Mutations in an antibody Fv directed at an XRE family transcriptional regulator

The surface considered here belonged to an XRE family transcriptional regulator from the Terrabacteria group. It comprised helical segments rich in arginine, a short loop between two of them, and a stretch near the C-terminus. All structures and binding effects described below were computed, and none was measured.

Target sequence: MNRFGEKLRMLRNQRGLTLRQLGGMLEVDHSYVARLEKGEKMPNVAMVLKISQIFDVSTDVLIKDELEVDDGAAKNY

Starting Fv: VH: QVQLQESGPGLVAPSQSLSITCTVSGFSLTSWGVNWVRQPPGKGLEWLGMIWTNGRTDYNSALKSRLSISKDNSKSQVFLKMNSLHTDDTARYYCARGNGDGFDYWGQGTTVTVSS VL: DIVLTQSPASLSASVGETVTITCRASGNIHKDLAWYQQKQGKSPQLLVYYADNLEDGVPSRFSGSGSGTQYSLKINSLQPDDFGSYYCQHVAVPITFGGGTKLEIK

Modelled complex:
Amino acid sequence: MNRFGEKLRMLRNQRGLTLRQLGGMLEVDHSYVARLEKGEKMPNVAMVLKISQIFDVSTDVLIKDELEVDDGAAKNY
Amino acid sequence: QVQLQESGPGLVAPSQSLSITCTVSGFSLTSWGVNWVRQPPGKGLEWLGMIWTNGRTDYNSALKSRLSISKDNSKSQVFLKMNSLHTDDTARYYCARGNGDGFDYWGQGTTVTVSS
Amino acid sequence: DIVLTQSPASLSASVGETVTITCRASGNIHKDLAWYQQKQGKSPQLLVYYADNLEDGVPSRFSGSGSGTQYSLKINSLQPDDFGSYYCQHVAVPITFGGGTKLEIK
């Protein structure tokens, strides 16, 4: 999963969330979220599942480099 | 490719209302919020407000009583209305795609002059 | 509302020099800060987000730093294309901009 950080940044920005706000939702420090988005850290399975649930996207979309985040789907805040 | 383009009246008389339309392409207003920013000649940037994907708005507190932001998702248009214009409302008005990192795409802006 | 104070208000430097622009916040903004470049007659462009992350396509001679209330933008090896105005921004609502720094190339 080489595009996980890119996809996480896209999902966060579509919701208008700062790194600090997403860190709060994930119950992690915002510097950890920043490192995930930059690809400096890889998420564990529990974190992938939590992100999938928060953004309502399949874990496959987050993990598989050939799948894209839907940039046109409506998301509730 | 993401684009935003402002369309406004150019010249408006004092005490009148300003209406500017931001037309977007390359992204959906159901997926991204849009911000309005103005810049008086030779001066800095001033945030006016934004509209969220769900239609909620936030405004610059000093200007809130005069501002209204709305959108039409199906037409890919965001609207700014400002009432009770003064000559110091003369500025270049921008729309920009907002996110948690800042404004990644901006329109080229439209100049509005408030003059009798 | 967070007030951002930029310094200096204007600055002249030669090509090849290193310059630093500062942005001071009236309260802790927890790195929720962006930097923009605006060239004469153009729209602003995002350079840096979250205080120290470069936006894609921005040259590595740009760097951001800071935390709490004190933030900086550094430009190494200044190029003629770097002429223009620079703005910091607090990115959380209510959104605010610094007063700007005008960079002139000698």
């Amino acid at each position: 999963m080489n595009r996980f950080g890119e996809k996480l940044r896209m999902l966060r920005n579509q919701r208008g969330l700062t790194l600090r706000q997403l860190g709060g939702m994930l119950e992690v420090d915002h510097s950890y979220v920043a490192r995930l988005e930059k690809g400096e850290k890889m998420p564990n399975v529990a974190m992938v599942l939590k992100i999938s649930q928060i953004f309502d996207v399949s874990t496959d979309v987050l993990i598989k480099d050939e799948l894209e985040v839907d940039d046109g789907a409506a998301k509730n805040y | 490719q993401v684009q935003l383009q402002e369309s406004g009246p150019g010249l408006v008389a004092p005490s009148q209302s300003l209406s500017i339309t931001c037309t977007v392409s390359g992204f959906s207003l159901t997926s991204w919020g849009v911000n309005w920013v103005r810049q008086p000649p030779g001066k800095g940037l001033e945030w006016l407000g934004m509209i969220w994907t769900n239609g909620r708005t936030d405004y610059n507190s000093a200007l809130k009583s005069r501002l209204s932001i709305s959108k039409d998702n199906s037409k890919s248009q965001v609207f700014l209305k400002m009432n009770s214009l003064h000559t110091d409302d003369t500025a270049r008005y921008y729309c920009a795609r907002g996110n948690g990192d800042g404004f990644d795409y901006w329109g080229q802006g439209t100049t509005v002059t408030v003059s009798s | 509302d967070i007030v951002l104070t930029q310094s200096p208000a204007s600055l002249s430097a030669s090509v090849g020099e290193t310059v630093t622009i500062t942005c001071r916040a009236s309260g802790n903004i927890h790195k929720d800060l962006a930097w923009y470049q605006q060239k004469q007659g153009k729209s602003p462009q995002l350079l840096v987000y979250y205080a120290d992350n470069l936006e894609d396509g921005v040259p590595s001679r740009f760097s951001g730093s800071g935390s709490g209330t004190q933030y900086s933008l550094k430009i190494n090896s200044l190029q003629p294309d770097d002429f223009g105005s620079y703005y910091c921004q607090h990115v959380a609502v209510p959104i605010t901009f610094g007063g700007g720094t005008k960079l002139e190339i000698k």

Residues were numbered sequentially along each chain, and those of the binder are marked VH or VL. The starting Fv had no reliably modelled position on the target. Each variant was built on, and compared with, the best design up to that point, called the working design.

VH W32H, in CDR-H1, was predicted to bind worse and was discarded. Histidine offered a smaller, more polar ring than tryptophan, but neither design docked convincingly, so no particular contact could explain the difference.

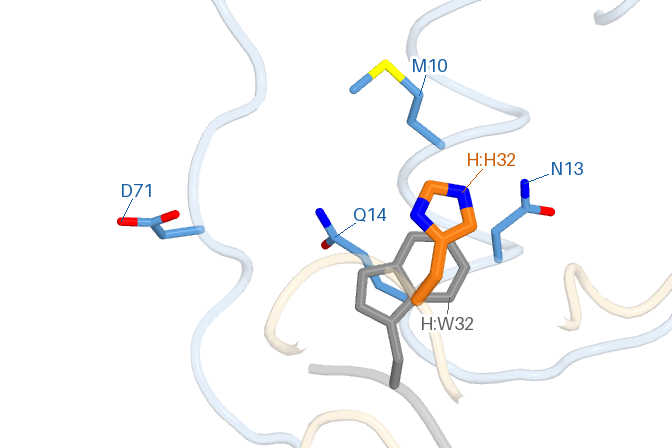
VH W32H near target M10, N13, Q14 and D71, with the old side chain in gray, the new one in orange and target residues in blue. Each close-up shows one of several predicted models, with close polar atoms joined by dashes; the text counts only contacts that most of the models share.

VH T53N, in CDR-H2, was predicted to bind better and became the working design. The Fv now adopted a credible pose, although the asparagine itself only grazed target Q14. So marginal a contact did not account for the gain.

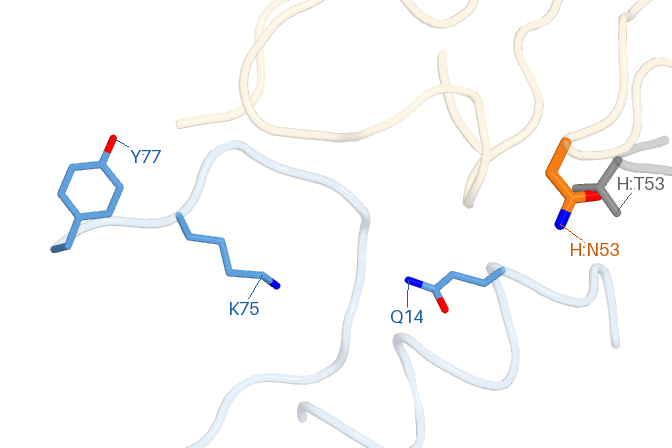
VH T53N with target Q14, K75 and Y77.

With VH D101L, in CDR-H3, predicted binding was much worse. The aspartate had formed salt bridges with target R9 and R12 and had packed against target N13, to which it also made hydrogen bonds, one involving backbone. Leucine, similarly branched but uncharged, left no dependable pose. The carboxylate therefore appeared to anchor the loop at this positive patch, and it was retained.

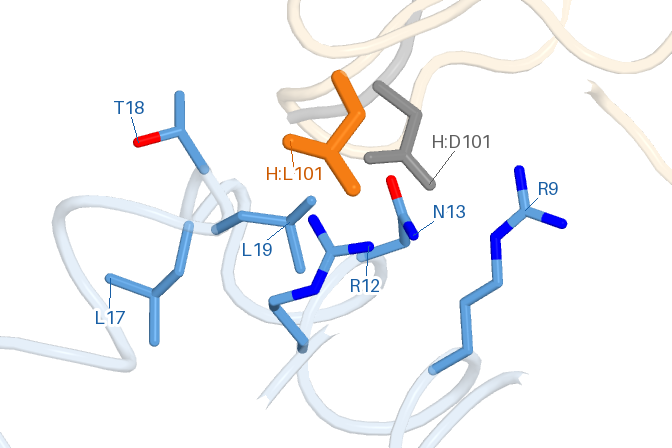
VH D101L laid onto the earlier pose, with target R9, R12 and N13.

VL D32E in CDR-L1, together with VL E55A in CDR-L2, left predicted binding essentially unchanged. The longer glutamate still lay against target T18 and gained a hydrogen bond to it, but merely packed against target R20, where aspartate had formed a salt bridge. Alanine gave up the salt bridge to target R9, and VH W32 lost its packing on target M10. Either these losses mattered little or the new contacts offset them. Neither mutation was carried forward.

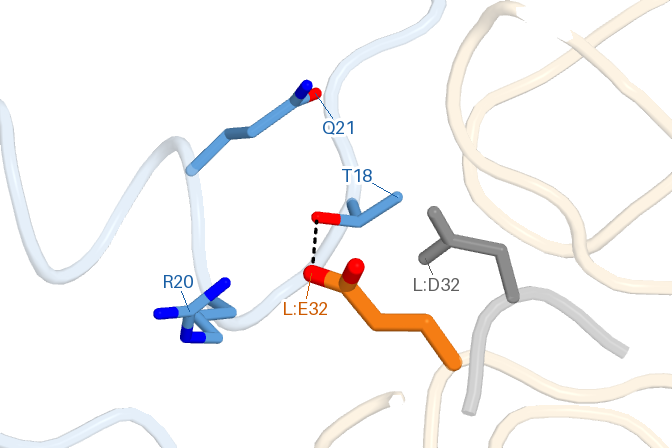
VL D32E with target T18, R20 and Q21.

The CDR-H3 variant VH G100N was predicted to bind much worse and was set aside. Glycine had sat within grazing distance of target R12, N13, G16, L17 and T18, whereas with asparagine the pose became uncertain. There may have been no room for a side chain, or the loop may have needed the backbone freedom of glycine.

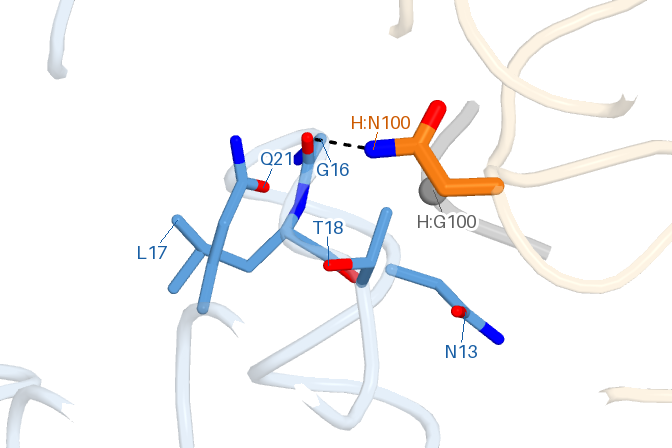
VH G100N with target N13, G16, L17 and T18.

Combining VH W52Y in CDR-H2 with VH N99T in CDR-H3 gave much better predicted binding, and both entered the working design. The pose shifted. Tryptophan had brushed target G16, while tyrosine brushed target R15, and threonine packed against target N13, where asparagine had rested on G16. VL Y49 gained a hydrogen bond to target R9, although packing was lost between VH D101 and target N13 and between VL Y50 and target R20. The Fv may have seated more favorably as a whole, but the two contributions could not be separated.

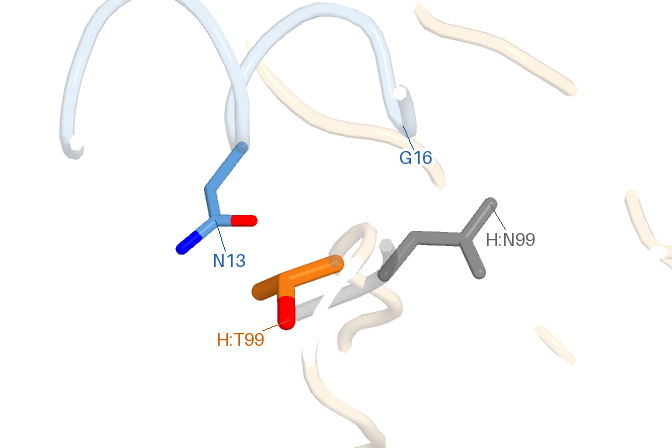
VH N99T with target N13 and G16.

A variant carrying VH S28Q and VH W32F, both in CDR-H1, was predicted to bind much worse and was dropped. Tryptophan had covered target M10, N13 and Q14, and the smaller phenylalanine kept only the latter two. Glutamine made a backbone-to-backbone hydrogen bond with target G72, where serine had no consistent contact, and VL N53 came to pack against target K38. These additions evidently did not compensate. Taken with the histidine variant, the result suggested a preference for the large indole ring, though glutamine may have shared the blame.

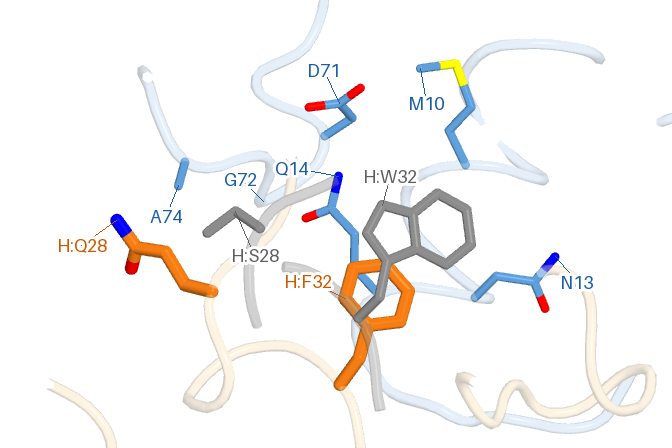
VH W32F and VH S28Q with target M10, N13, Q14 and G72.

For VH G100Y with the framework mutation VL Y49D, the prediction was much worse binding, and neither was kept. Glycine had made a backbone hydrogen bond to target N13, and VL Y49 had both packed against and hydrogen-bonded to target R9. The variant could not be placed reliably. A bulky ring probably fitted the glycine site poorly, as asparagine had, but losing the tyrosine beside the arginine could also have contributed.

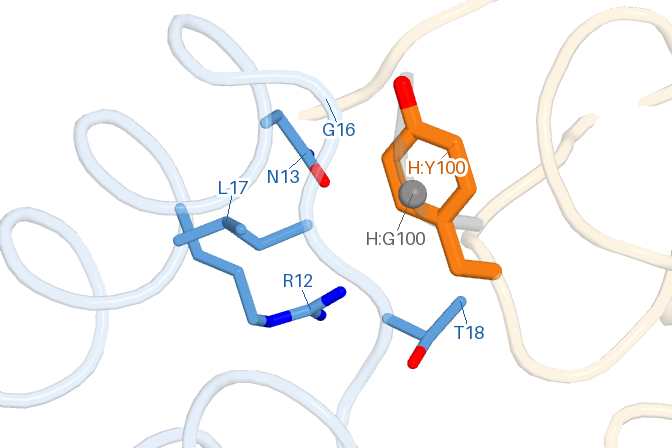
VH G100Y with target R12, N13, G16, L17 and T18.

VH D101I, accompanied by VL N53V in CDR-L2, was predicted to bind much worse and was rejected. No well-defined complex remained. The asparagine had only skimmed target K38, so the likelier cause was isoleucine, which could not reproduce the salt bridges to target R9 and R12 or accept a side-chain hydrogen bond.

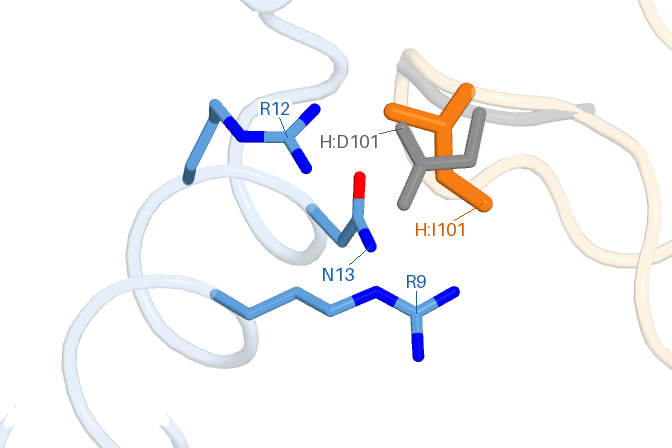
VH D101I laid onto the earlier pose, with target R9, R12 and N13.

Pairing VL E55K with VL A92D, in CDR-L3, was predicted to bind about as well as the working design, which stayed in place. Lysine lost the salt bridge to target R9 and found no lasting partner. Alanine had scarcely reached target T18, whereas aspartate packed against it, formed a salt bridge with target R20 and hydrogen-bonded to target Q21. VL H30 also gained packing against target H30. Gains and losses may have cancelled, or these polar contacts may have been worth little against the cost of shedding water.

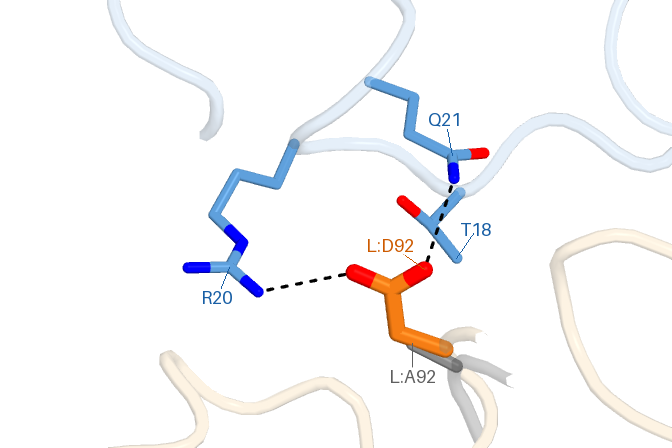
VL A92D with target T18, R20 and Q21.

VH S31I, in CDR-H1, and VH D101M together made predicted binding much worse, and both were discarded. The serine had lain at the edge of contact with target Q14 and G72, while the aspartate had held target R9, R12 and N13. The pose was no longer trustworthy, plausibly because methionine, for all its flexibility, offered the arginines no opposing charge.

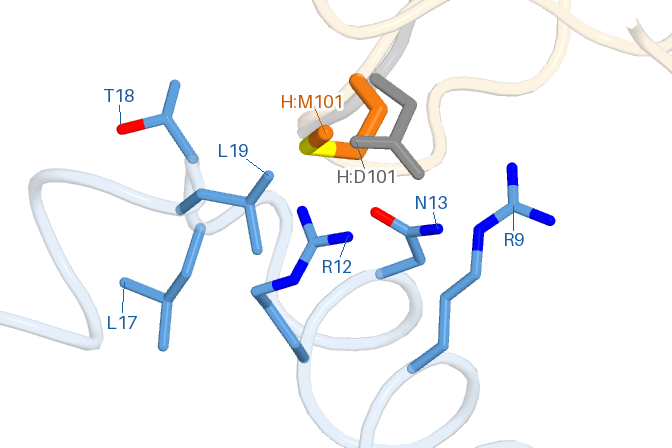
VH D101M laid onto the earlier pose, with target R9, R12 and N13.

The combination of VH N53G and VH D101Y was predicted to bind much worse and was not adopted. Glycine removed light contacts with target Q14 and R15, tyrosine replaced the carboxylate, and the Fv had no settled position. Although aromatic rings can stack against arginine, that possibility did not rescue this variant. Removing the previously beneficial asparagine may have added to the loss.

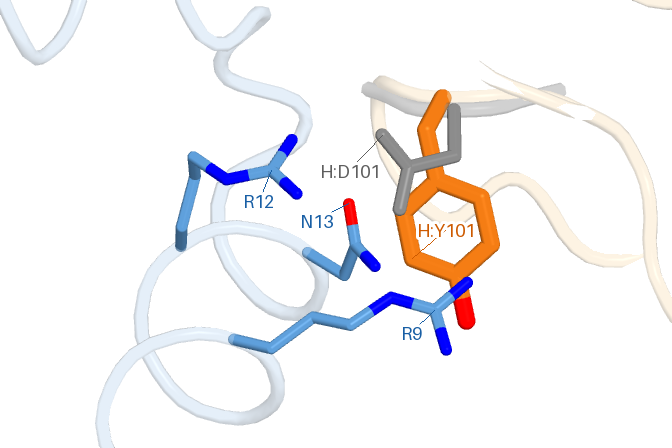
VH D101Y laid onto the earlier pose, with target R9, R12 and N13.

When VH W32F was joined by VH D101Q, predicted binding was much worse, and the working design stood. The packing on target M10, N13 and Q14 and the salt bridges to target R9 and R12 gave way to an uncertain pose. Glutamine can form hydrogen bonds but is neutral, which fitted a need for negative charge, although the smaller ring confounded the comparison.

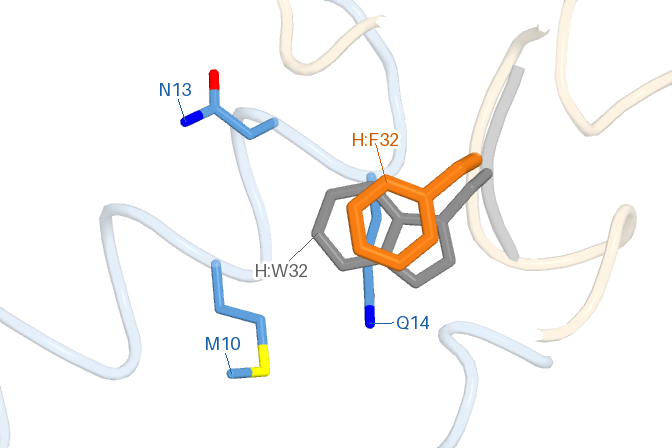
VH W32F laid onto the earlier pose, with target M10, N13 and Q14.

VL H30Y, in CDR-L1, was predicted to bind better and was carried forward. Histidine had packed against target R20 alone, whereas tyrosine kept that contact and also reached target H30. The longer aromatic side chain probably helped by spanning both residues.

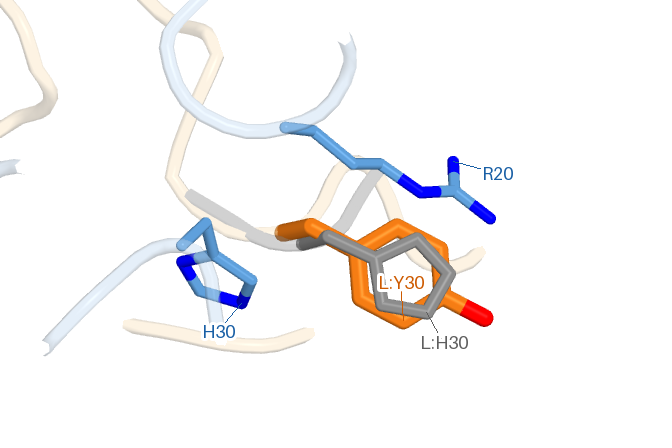
VL H30Y with target R20 and H30.

VL N53S with VL E55A gave better predicted binding, and both joined the working design. Serine formed a hydrogen bond with target K38, which asparagine had only approached. Alanine abandoned the salt bridge to target R9, and VH S28 lost packing against target G72. The new hydrogen bond was a plausible source of the gain, but neither mutation was tested alone. Three variants had now lost the VL E55 salt bridge without a net penalty, suggesting that it was dispensable.

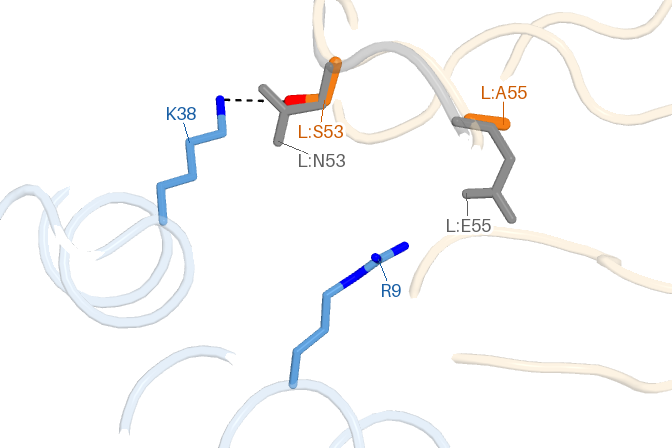
VL N53S and VL E55A with target R9 and K38.

This design was the best overall and was predicted to bind much better than the starting Fv, with a confidently modelled interface. It carried VH W52Y, T53N and N99T, and VL H30Y, N53S and E55A.

Final Fv: VH: QVQLQESGPGLVAPSQSLSITCTVSGFSLTSWGVNWVRQPPGKGLEWLGMIYNNGRTDYNSALKSRLSISKDNSKSQVFLKMNSLHTDDTARYYCARGTGDGFDYWGQGTTVTVSS VL: DIVLTQSPASLSASVGETVTITCRASGNIYKDLAWYQQKQGKSPQLLVYYADSLADGVPSRFSGSGSGTQYSLKINSLQPDDFGSYYCQHVAVPITFGGGTKLEIK

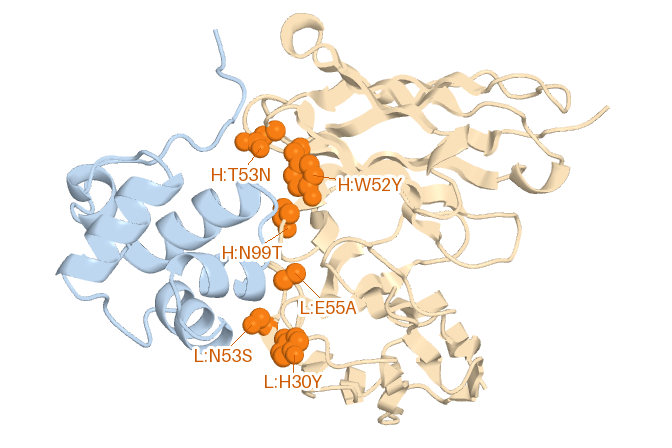
The final complex, with the target in pale blue, the binder in pale orange and side chains that differ from the start as orange spheres.

The predictions favored an interface centered on target R9, R12 and N13. Aspartate at VH 101 engaged all three, glycine at VH 100 made a backbone hydrogen bond to N13, and VH T99 packed against the same residue. Beside them, tryptophan at VH 32 covered target M10, N13 and Q14 and hydrogen-bonded to the backbone of target D71. Asparagine at VH 53 was preferred to threonine despite making little direct contact.

On the VL side, the modelled complex relied largely on tyrosines: Y49 against target R9, Y30 across target R20 and H30, and Y50 on target L19 and A34 with a hydrogen bond to target H30. A small hydroxyl side chain at VL 53 suited target K38. The predictions argued against neutral replacements for VH D101, added bulk at VH G100 and, less conclusively, smaller rings at VH W32. They gave no sign that more salt bridges were better in themselves, since the aspartate in CDR-H3 appeared essential while the acids introduced in VL brought no net gain.